The target is the phage XkdN-like protein from Peptoniphilus.

Target sequence: MEKNLNYFMPEVAKGKRENFEIVVSDRFVDEDGNPVAWTFRLLSAKEIDDLKNAAIVKKNKSLLKVDTKKLIVDTISETIIYPNLKSEELQNAYGAMNISELLDKMLEGREYERFTDKLMKAQGFMDDPDVIIGDAKN

Starting minibinder: DLKGSEFNEEKEKELKEILKEVYEKIEYYRGAGDEGKTNFYKMLLFVYFSLFRKYLKWKKEKNQ

Computed backbone of the complex, before any changes:
Amino acid sequence: MEKNLNYFMPEVAKGKRENFEIVVSDRFVDEDGNPVAWTFRLLSAKEIDDLKNAAIVKKNKSLLKVDTKKLIVDTISETIIYPNLKSEELQNAYGAMNISELLDKMLEGREYERFTDKLMKAQGFMDDPDVIIGDAKN
Amino acid sequence: DLKGSEFNEEKEKELKEILKEVYEKIEYYRGAGDEGKTNFYKMLLFVYFSLFRKYLKWKKEKNQ
């Protein structure tokens, strides 16, 4: 007798987490003076794989390099819901031509590093694969 | 996307050496209390290990 699948049906299962917020900077406040959080969506497993592949830079035949700046910027671009960093109005206000330049002009270096660390951690890019590390050592 | 034709014994060795070095960096900075660098190298490990898993899958299928 096969185990039933009822627990795994979409109408019974708990909803997946979809969005999360990060207070990127306390310099962006609403009319009451409260910091406005930035909203991001969660990536699917396929989206994470695509981002990893796109970040790999081949340097001649023998070297594999990871462009971590590209990985981070692409993740921000794919996941940002609010504010709309792709807004032409917003980019023009800061004299920026793309999301990477916009972020450099909107944020202090410490704010950028702290925010991107939180984002990449929340997306699972910093999960510890201890078992798999053992295989690589061999 | 890296394909099987780009993987060989020399690249497997190179990838294993990179994984070992990155793992050692993680342990070093974790012990030093440097959370920023620890997280940076964890992110690198996550990507390089994904490549290693793809190589192992290709190798297993080729030796099938």
């Amino acid at each position: 007798m096969e185990k039933n699948l009822n627990y795994f049906m979409p109408e019974v299962a708990k909803g997946k987490r979809e969005n999360f917020e990060i207070v990127v900077s306390d310099r962006f406040v609403d009319e009451d003076g409260n910091p406005v959080a930035w909203t991001f969506r969660l990536l699917s497993a396929k989206e994470i794989d695509d981002l990893k592949n796109a970040a790999i830079v081949k340097k001649n035949k023998s070297l594999l390099k990871v462009d971590t700046k590209k990985l981070i910027v692409d993740t921000i671009s794919e996941t940002i819901i609010y504010p709309n960093l792709k807004s032409e109005e917003l980019q023009n206000a800061y004299g920026a031509m793309n999301i990477s330049e916009l972020l450099d002009k909107m944020l202090e270096g410490r704010e950028y590093e702290r925010f991107t660390d939180k984002l990449m951690k929340a997306q699972g890019f910093m999960d510890d694969p201890d078992v798999i590390i053992g295989d690589a050592k061999n | 996307d890296l394909k099987g034709s780009e993987f060989n014994e020399e690249k497997e060795k190179e990838l294993k050496e990179i994984l070992k070095e990155v793992y050692e960096k993680i342990e070093y900075y974790r012990g030093a209390g440097d959370e920023g660098k620890t997280n940076f190298y964890k992110m690198l490990l996550f990507v390089y290990f994904s490549l290693f898993r793809k190589y192992l899958k290709w190798k297993k299928e080729k030796n099938q």

Every structure and every effect on binding described here comes from a computational prediction, and none has been measured.

## Mutant 1: F49->E

Once F49->E is introduced, the predicted interaction with the target weakens sharply. In the starting design, our first incumbent, F49 sits on the binder's second helix and rests against target I132. With glutamate there, the binder has no reliable placement, probably because a charged group is a poor partner for that hydrocarbon surface.

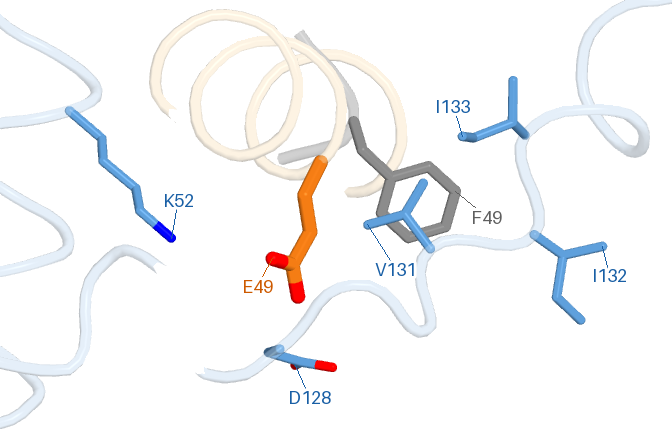
F49->E, with the old side chain in gray, the new one in orange and target residues, including I132 and I133, in blue. In every panel, a dashed line is a polar contact in that particular model; the discussion ignores those that don't recur across predictions.

## Mutant 2: N39->Q

The N39->Q mutant is predicted to bind far less tightly than the incumbent. N39, on helix 2, hydrogen bonds to target D117 and also lies against target M126. Glutamine offers the same amide one methylene further out, yet gives no trustworthy complex. I infer that reach matters here as well as polarity.

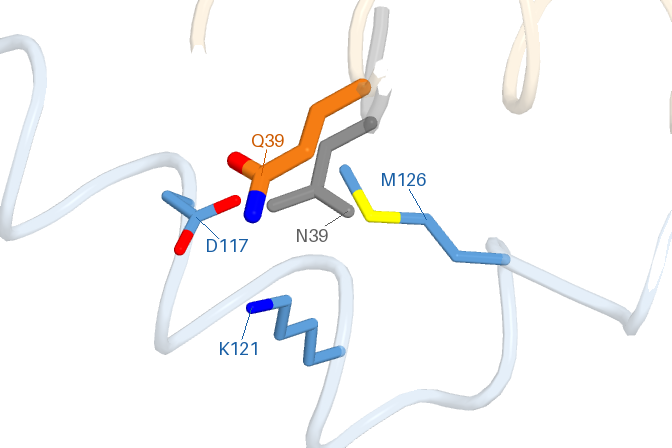
N39->Q beside target D117, K121 and M126.

## Mutant 3: Y23->K

Set against the incumbent, Y23->K shows much poorer computed binding. Y23 reaches from helix 1 to touch target I133, whereas the lysine version cannot be placed with confidence. A flexible, charged chain presumably cannot replace the broad ring beside this nonpolar residue, and the starting design stays.

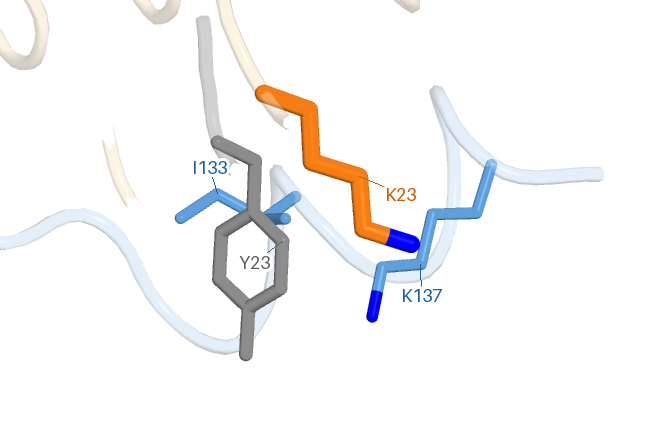
Y23->K overlaid on the earlier design's pose, near target I133 and K137.

## Mutant 4: L45->F

L45->F is a keeper, predicted to bind the target better. Leucine at this helix 2 position touches only target P129, while phenylalanine spans both P129 and I133. Nearby, binder Y23 gains a hydrogen bond to target D130 and binder F46 meets target I132, although binder L2 and E6 let go of target K58. The wider ring seems to cover the hydrophobic patch more fully, and this mutant becomes the incumbent.

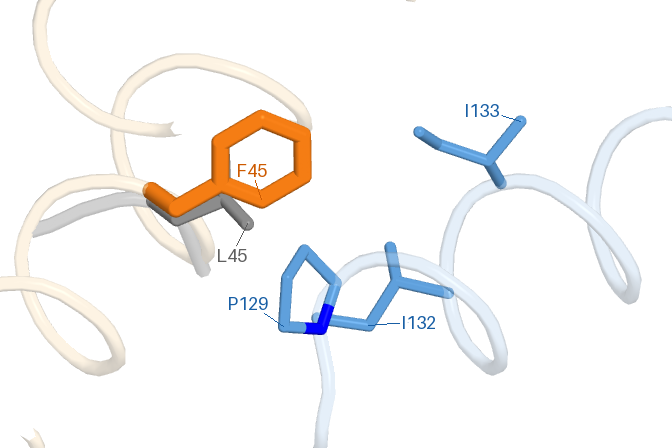
L45->F with target P129, I132 and I133.

## Mutant 5: V47->W

With V47->W in place, the modelled interaction becomes much weaker. V47, on helix 2, nestles against target K52 and V66. Tryptophan is hydrophobic too, but no convincing bound arrangement emerges. The likely trouble is size, since an indole needs far more room than a valine.

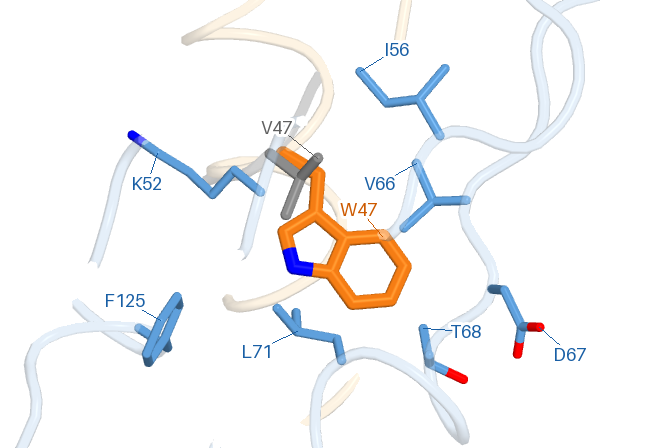
V47->W overlaid on the earlier design's pose, among target K52, I56, V66 and L71.

## Mutant 6: M43->E

The complex with M43->E is expected to be far looser than the incumbent's. M43 projects from helix 2 into a largely nonpolar cluster of target T68, L71, I72, M120 and M126. The mutant has no dependable pose to inspect, but burying a carboxylate there would mean stripping away its water for little return.

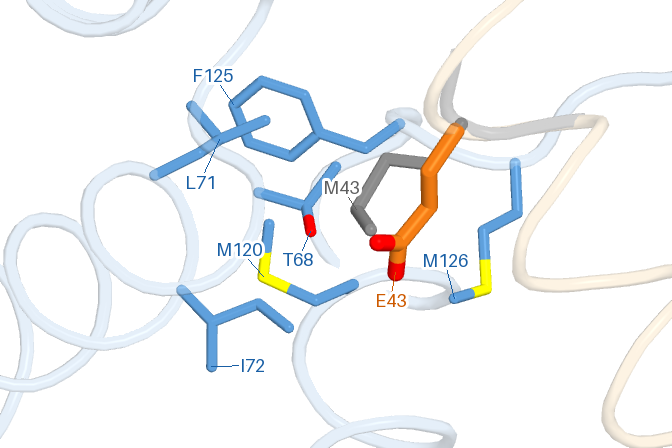
M43->E overlaid on the earlier design's pose, facing target L71, I72, M120 and M126.

## Mutant 7: R30->G

Compared with the incumbent, R30->G is about the same in predicted binding. R30, on helix 1, forms a salt bridge with target D128, and glycine makes no lasting contact. Elsewhere, binder Y48 picks up a hydrogen bond to the backbone of target V66, binder F45 reaches target I132, and the backbone of binder D1 bonds to target K58. Either the bridge is worth little or these gains offset it. The incumbent keeps R30.

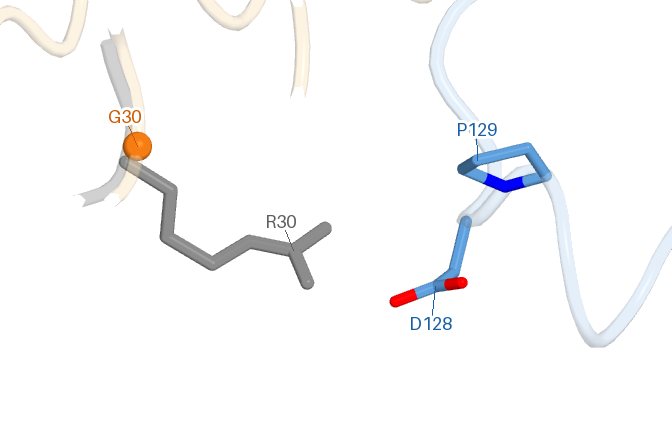
R30->G next to target D128 and P129.

## Mutant 8: M43->Y

M43->Y is one to drop, with far worse modelled binding. Methionine's fit against target L71, I72 and M120 gives way to an uncertain placement of the binder. Tyrosine is neutral, so charge cannot be the only hazard here. Its rigid ring and hydroxyl probably fit badly where a pliable chain can settle.

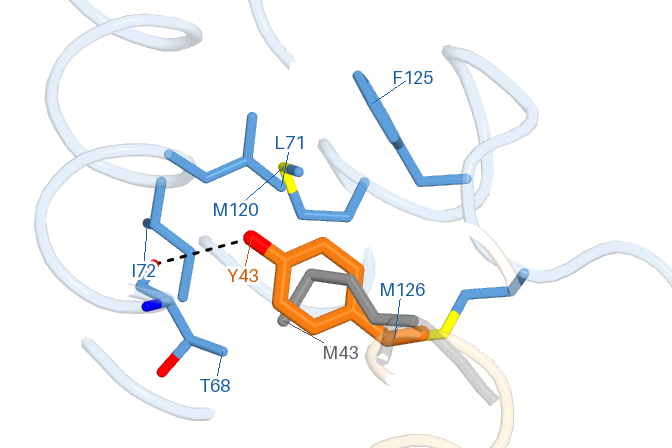
M43->Y amid target T68, L71, I72 and M120.

## Mutant 9: M43->Q

Once M43->Q is made, the computed interaction falls off steeply. Glutamine is close to methionine in length and flexibility, yet it yields no credible fit to the same target cluster. Taken with glutamate and tyrosine, this suggests that the site needs both a nonpolar side chain and a suitable shape.

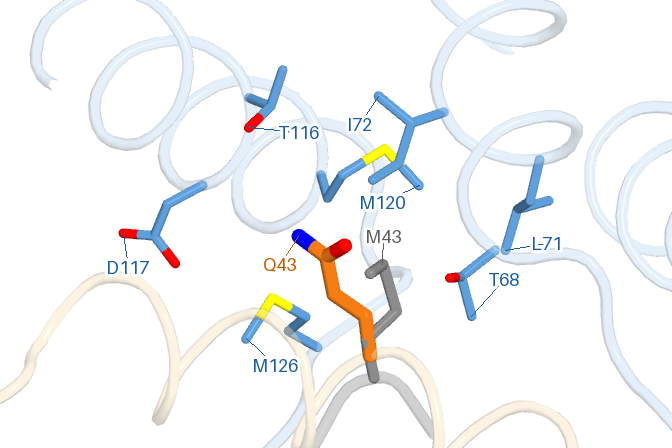
M43->Q with target L71, I72, D117 and M120.

## Mutant 10: F49->Y

The F49->Y mutant is predicted to bind about as tightly as the incumbent. Both rings lie against target I132, I133 and A136, and the hydroxyl adds no new bond. In contrast to glutamate, tyrosine preserves the aromatic face, which appears to be what this patch uses. With nothing gained, F49 stays.

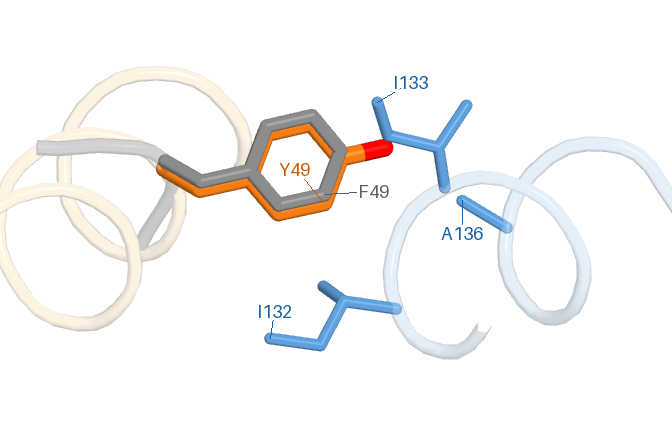
F49->Y against target I132, I133 and A136.

## Mutant 11: F45->R

Set beside the incumbent, F45->R proves greatly inferior in predicted binding. Phenylalanine covers target P129 and I133, while arginine leaves the binding mode unresolved. The target's D128 and D130 flank that proline, but a positive charge apparently cannot make up for the lost nonpolar cover.

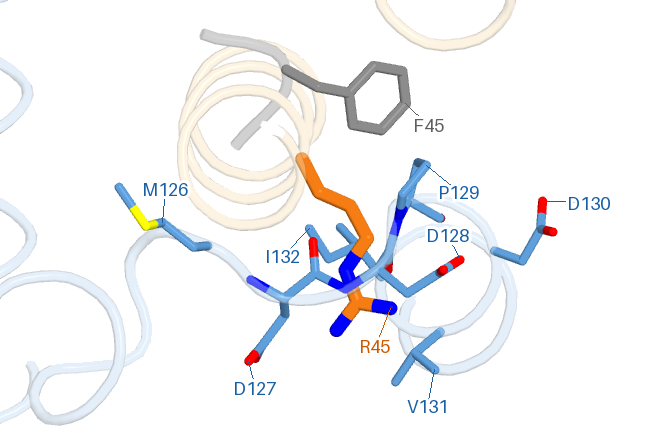
F45->R overlaid on the earlier design's pose, along target M126 to I132.

## Mutant 12: Y48->F

Y48->F is discarded, as its computed binding is far worse. Y48, on helix 2, leans on L64 and V66 in a target loop and hydrogen bonds to the L64 backbone. Removing just the hydroxyl leaves no well-defined complex, which suggests that this bond helps hold the binder in register with the loop.

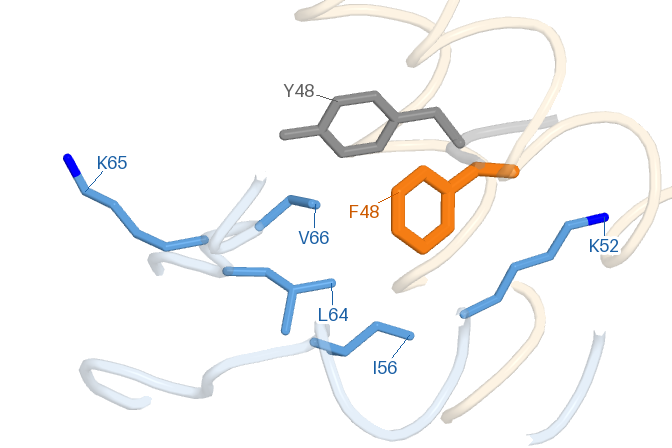
Y48->F beside target L64, K65 and V66.

## Mutant 13: G36->I/F46->L

Once G36->I/F46->L is introduced on helix 2, the predicted interaction strengthens. G36 has no stable partner, whereas isoleucine reaches target E113. At binder position 46, leucine keeps the contacts with target F125 and I132 but gives up those with target I48 and K52.

Around them, binder M43 gains target F125 and binder Y48 bonds to the backbone of target V66, while binder S50 loses its hydrogen bond to target K52. Added surface at 36 or an easier fit at 46 could be responsible, and the pair cannot be separated. Both swaps pass into the new incumbent.

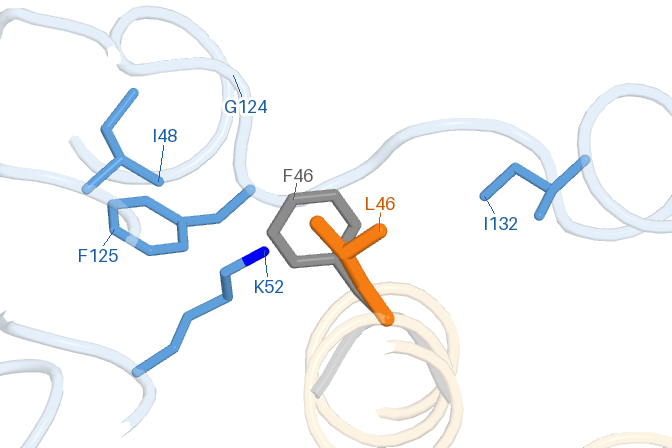
The F46->L swap with target I48, K52, F125 and I132.

## Mutant 14: K42->L/F45->A

The modelled complex with K42->L/F45->A is less tight than the incumbent's. On helix 2, K42 touches target M126, and leucine meets target P129 instead. Alanine loses the hold that F45 has on target P129 and I133. Binder Y23 and I26 also come away from that proline, and Y23 loses its bond to target D130. I suspect the missing ring, given the other swaps at 45, though L42 may contribute.

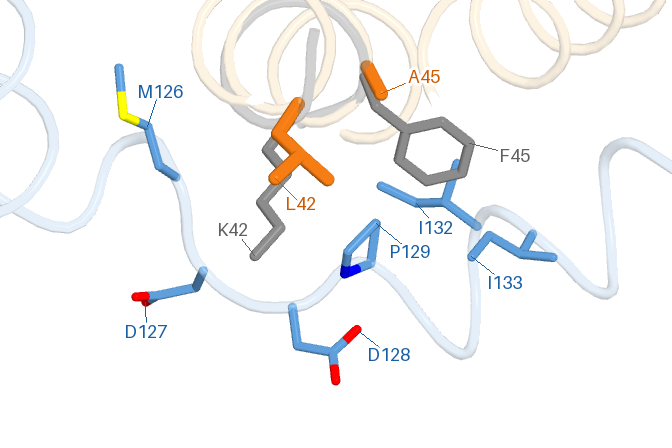
K42->L/F45->A near target M126, P129 and I133.

## Mutant 15: I36->Y/Y48->I

Weighed against the incumbent, I36->Y/Y48->I has far poorer expected binding. Beforehand, binder I36 touches target E113, and binder Y48 lies along target K65 and V66, bonding to the V66 backbone. The mutant's position is too uncertain to assign contacts. Losing tyrosine at 48 could be enough, as Y48->F suggests, so the effect of Y36 remains unknown.

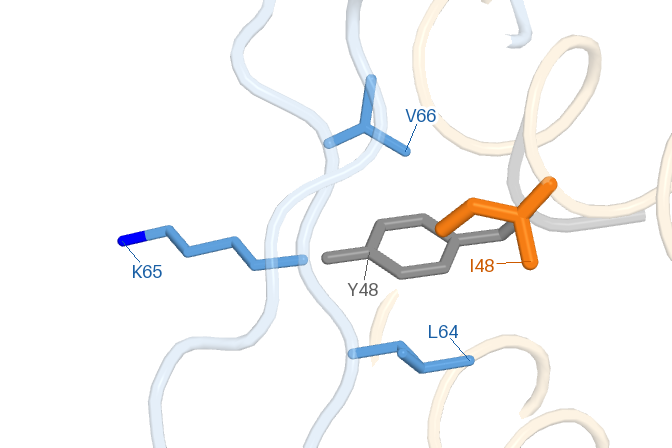
The Y48->I swap alongside target L64, K65 and V66.

## Mutant 16: L46->N

L46->N earns its place, with better predicted binding. Asparagine retains leucine's contacts with target F125 and I132 and adds hydrogen bonds to target K52 and the F125 backbone. Binder K42 also gains a salt bridge to target D128, while binder M43 loses touch with F125. This site offers polar partners beside its hydrophobic ones, and a small amide can plausibly serve both. The mutant takes over as incumbent.

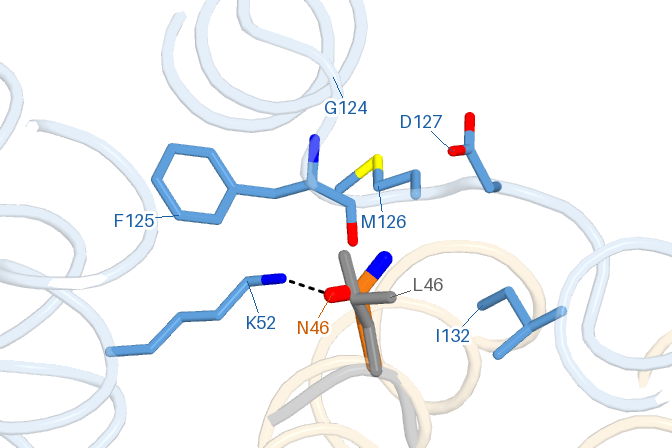
L46->N among target K52, F125 and I132.

## Mutant 17: K42->I/F52->Y

With K42->I/F52->Y introduced, the computed interaction is essentially unchanged. Isoleucine stays on target M126 and trades the lysine's salt bridge to target D128 for contact with target P129. Position 52, also on helix 2, has no persistent target contact with either ring.

Binder N46 gains a bond to the backbone of target D127, while the salt bridges from binder R30 and E35 to target D128 and K121 disappear. The gains and losses may simply cancel, and neither swap is carried forward.

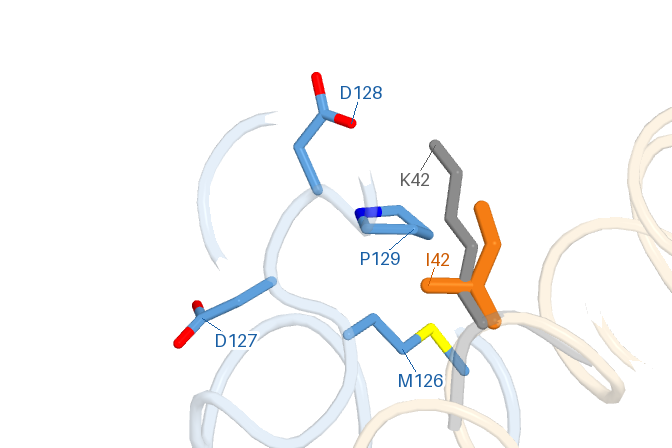
The K42->I swap with target M126, D127, D128 and P129.

## Mutant 18: F45->Y/Y48->G

The F45->Y/Y48->G mutant is expected to bind less tightly than the incumbent. Y45 keeps target P129 but not I133, and glycine abandons all of Y48's packing and backbone bonds with target L64 and V66. Binder E14 also leaves L64, and binder N46 exchanges its bond to target K52 for one to the target D127 backbone.

The loss at 48 is the likelier cause, though it is not isolated. The contacts do not explain why this setback is smaller than that of Y48->F, which was made in an earlier incumbent.

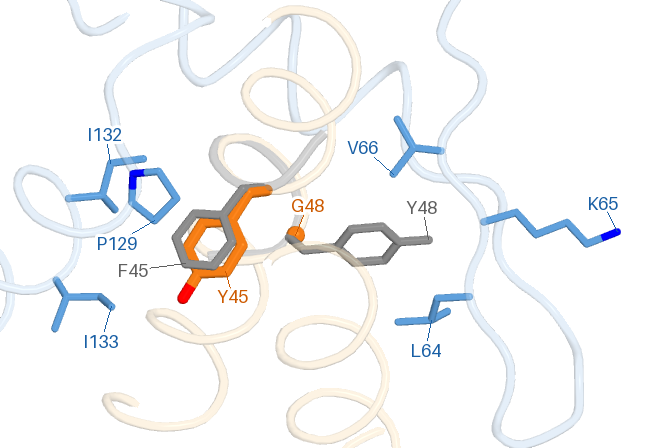
F45->Y/Y48->G with target L64, V66, P129 and I133.

## What the predictions favor

The best design of the series is mutant 16, which differs from the start by G36->I/L45->F/F46->N and is predicted to bind far better.

Its sequence: DLKGSEFNEEKEKELKEILKEVYEKIEYYRGAGDEIKTNFYKMLFNVYFSLFRKYLKWKKEKNQ

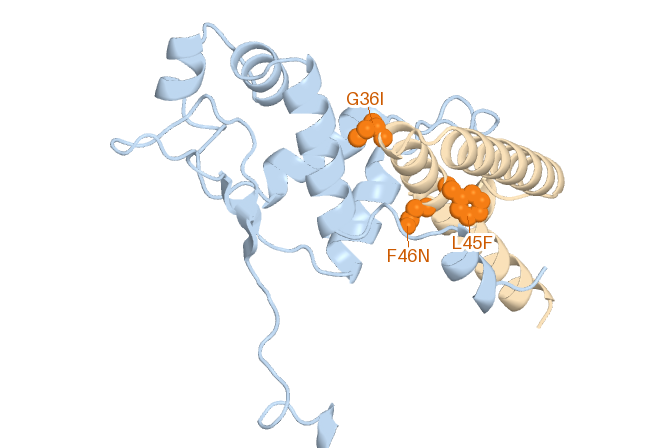
The whole final complex, with the target in pale blue, the binder in pale orange and the side chains that differ from the start as orange spheres.

The predictions favor an interface carried by the binder's second helix. They prefer flexible, nonpolar M43 in the cluster around target L71, I72 and M120, and compact V47 against target V66. The target surface from P129 to A136 suits aromatic rings: phenylalanine at binder position 45, phenylalanine or tyrosine at 49, and Y23 from helix 1. Binder I36 adds contact with target E113 and D117, although its separate benefit is untested.

The favored polar groups make well-placed hydrogen bonds: binder N39 to target D117, binder N46 to target K52 and the F125 backbone, and binder Y48 to the backbone of target L64 and V66. The salt bridges from binder positions 30 and 42 look more negotiable.

The changes to avoid, on these predictions, are the charged replacements tried at 23, 43, 45 and 49, glutamine or tyrosine at 43, a bulky ring at 47, a longer amide at 39, and loss of the tyrosine at 48, even of its hydroxyl alone.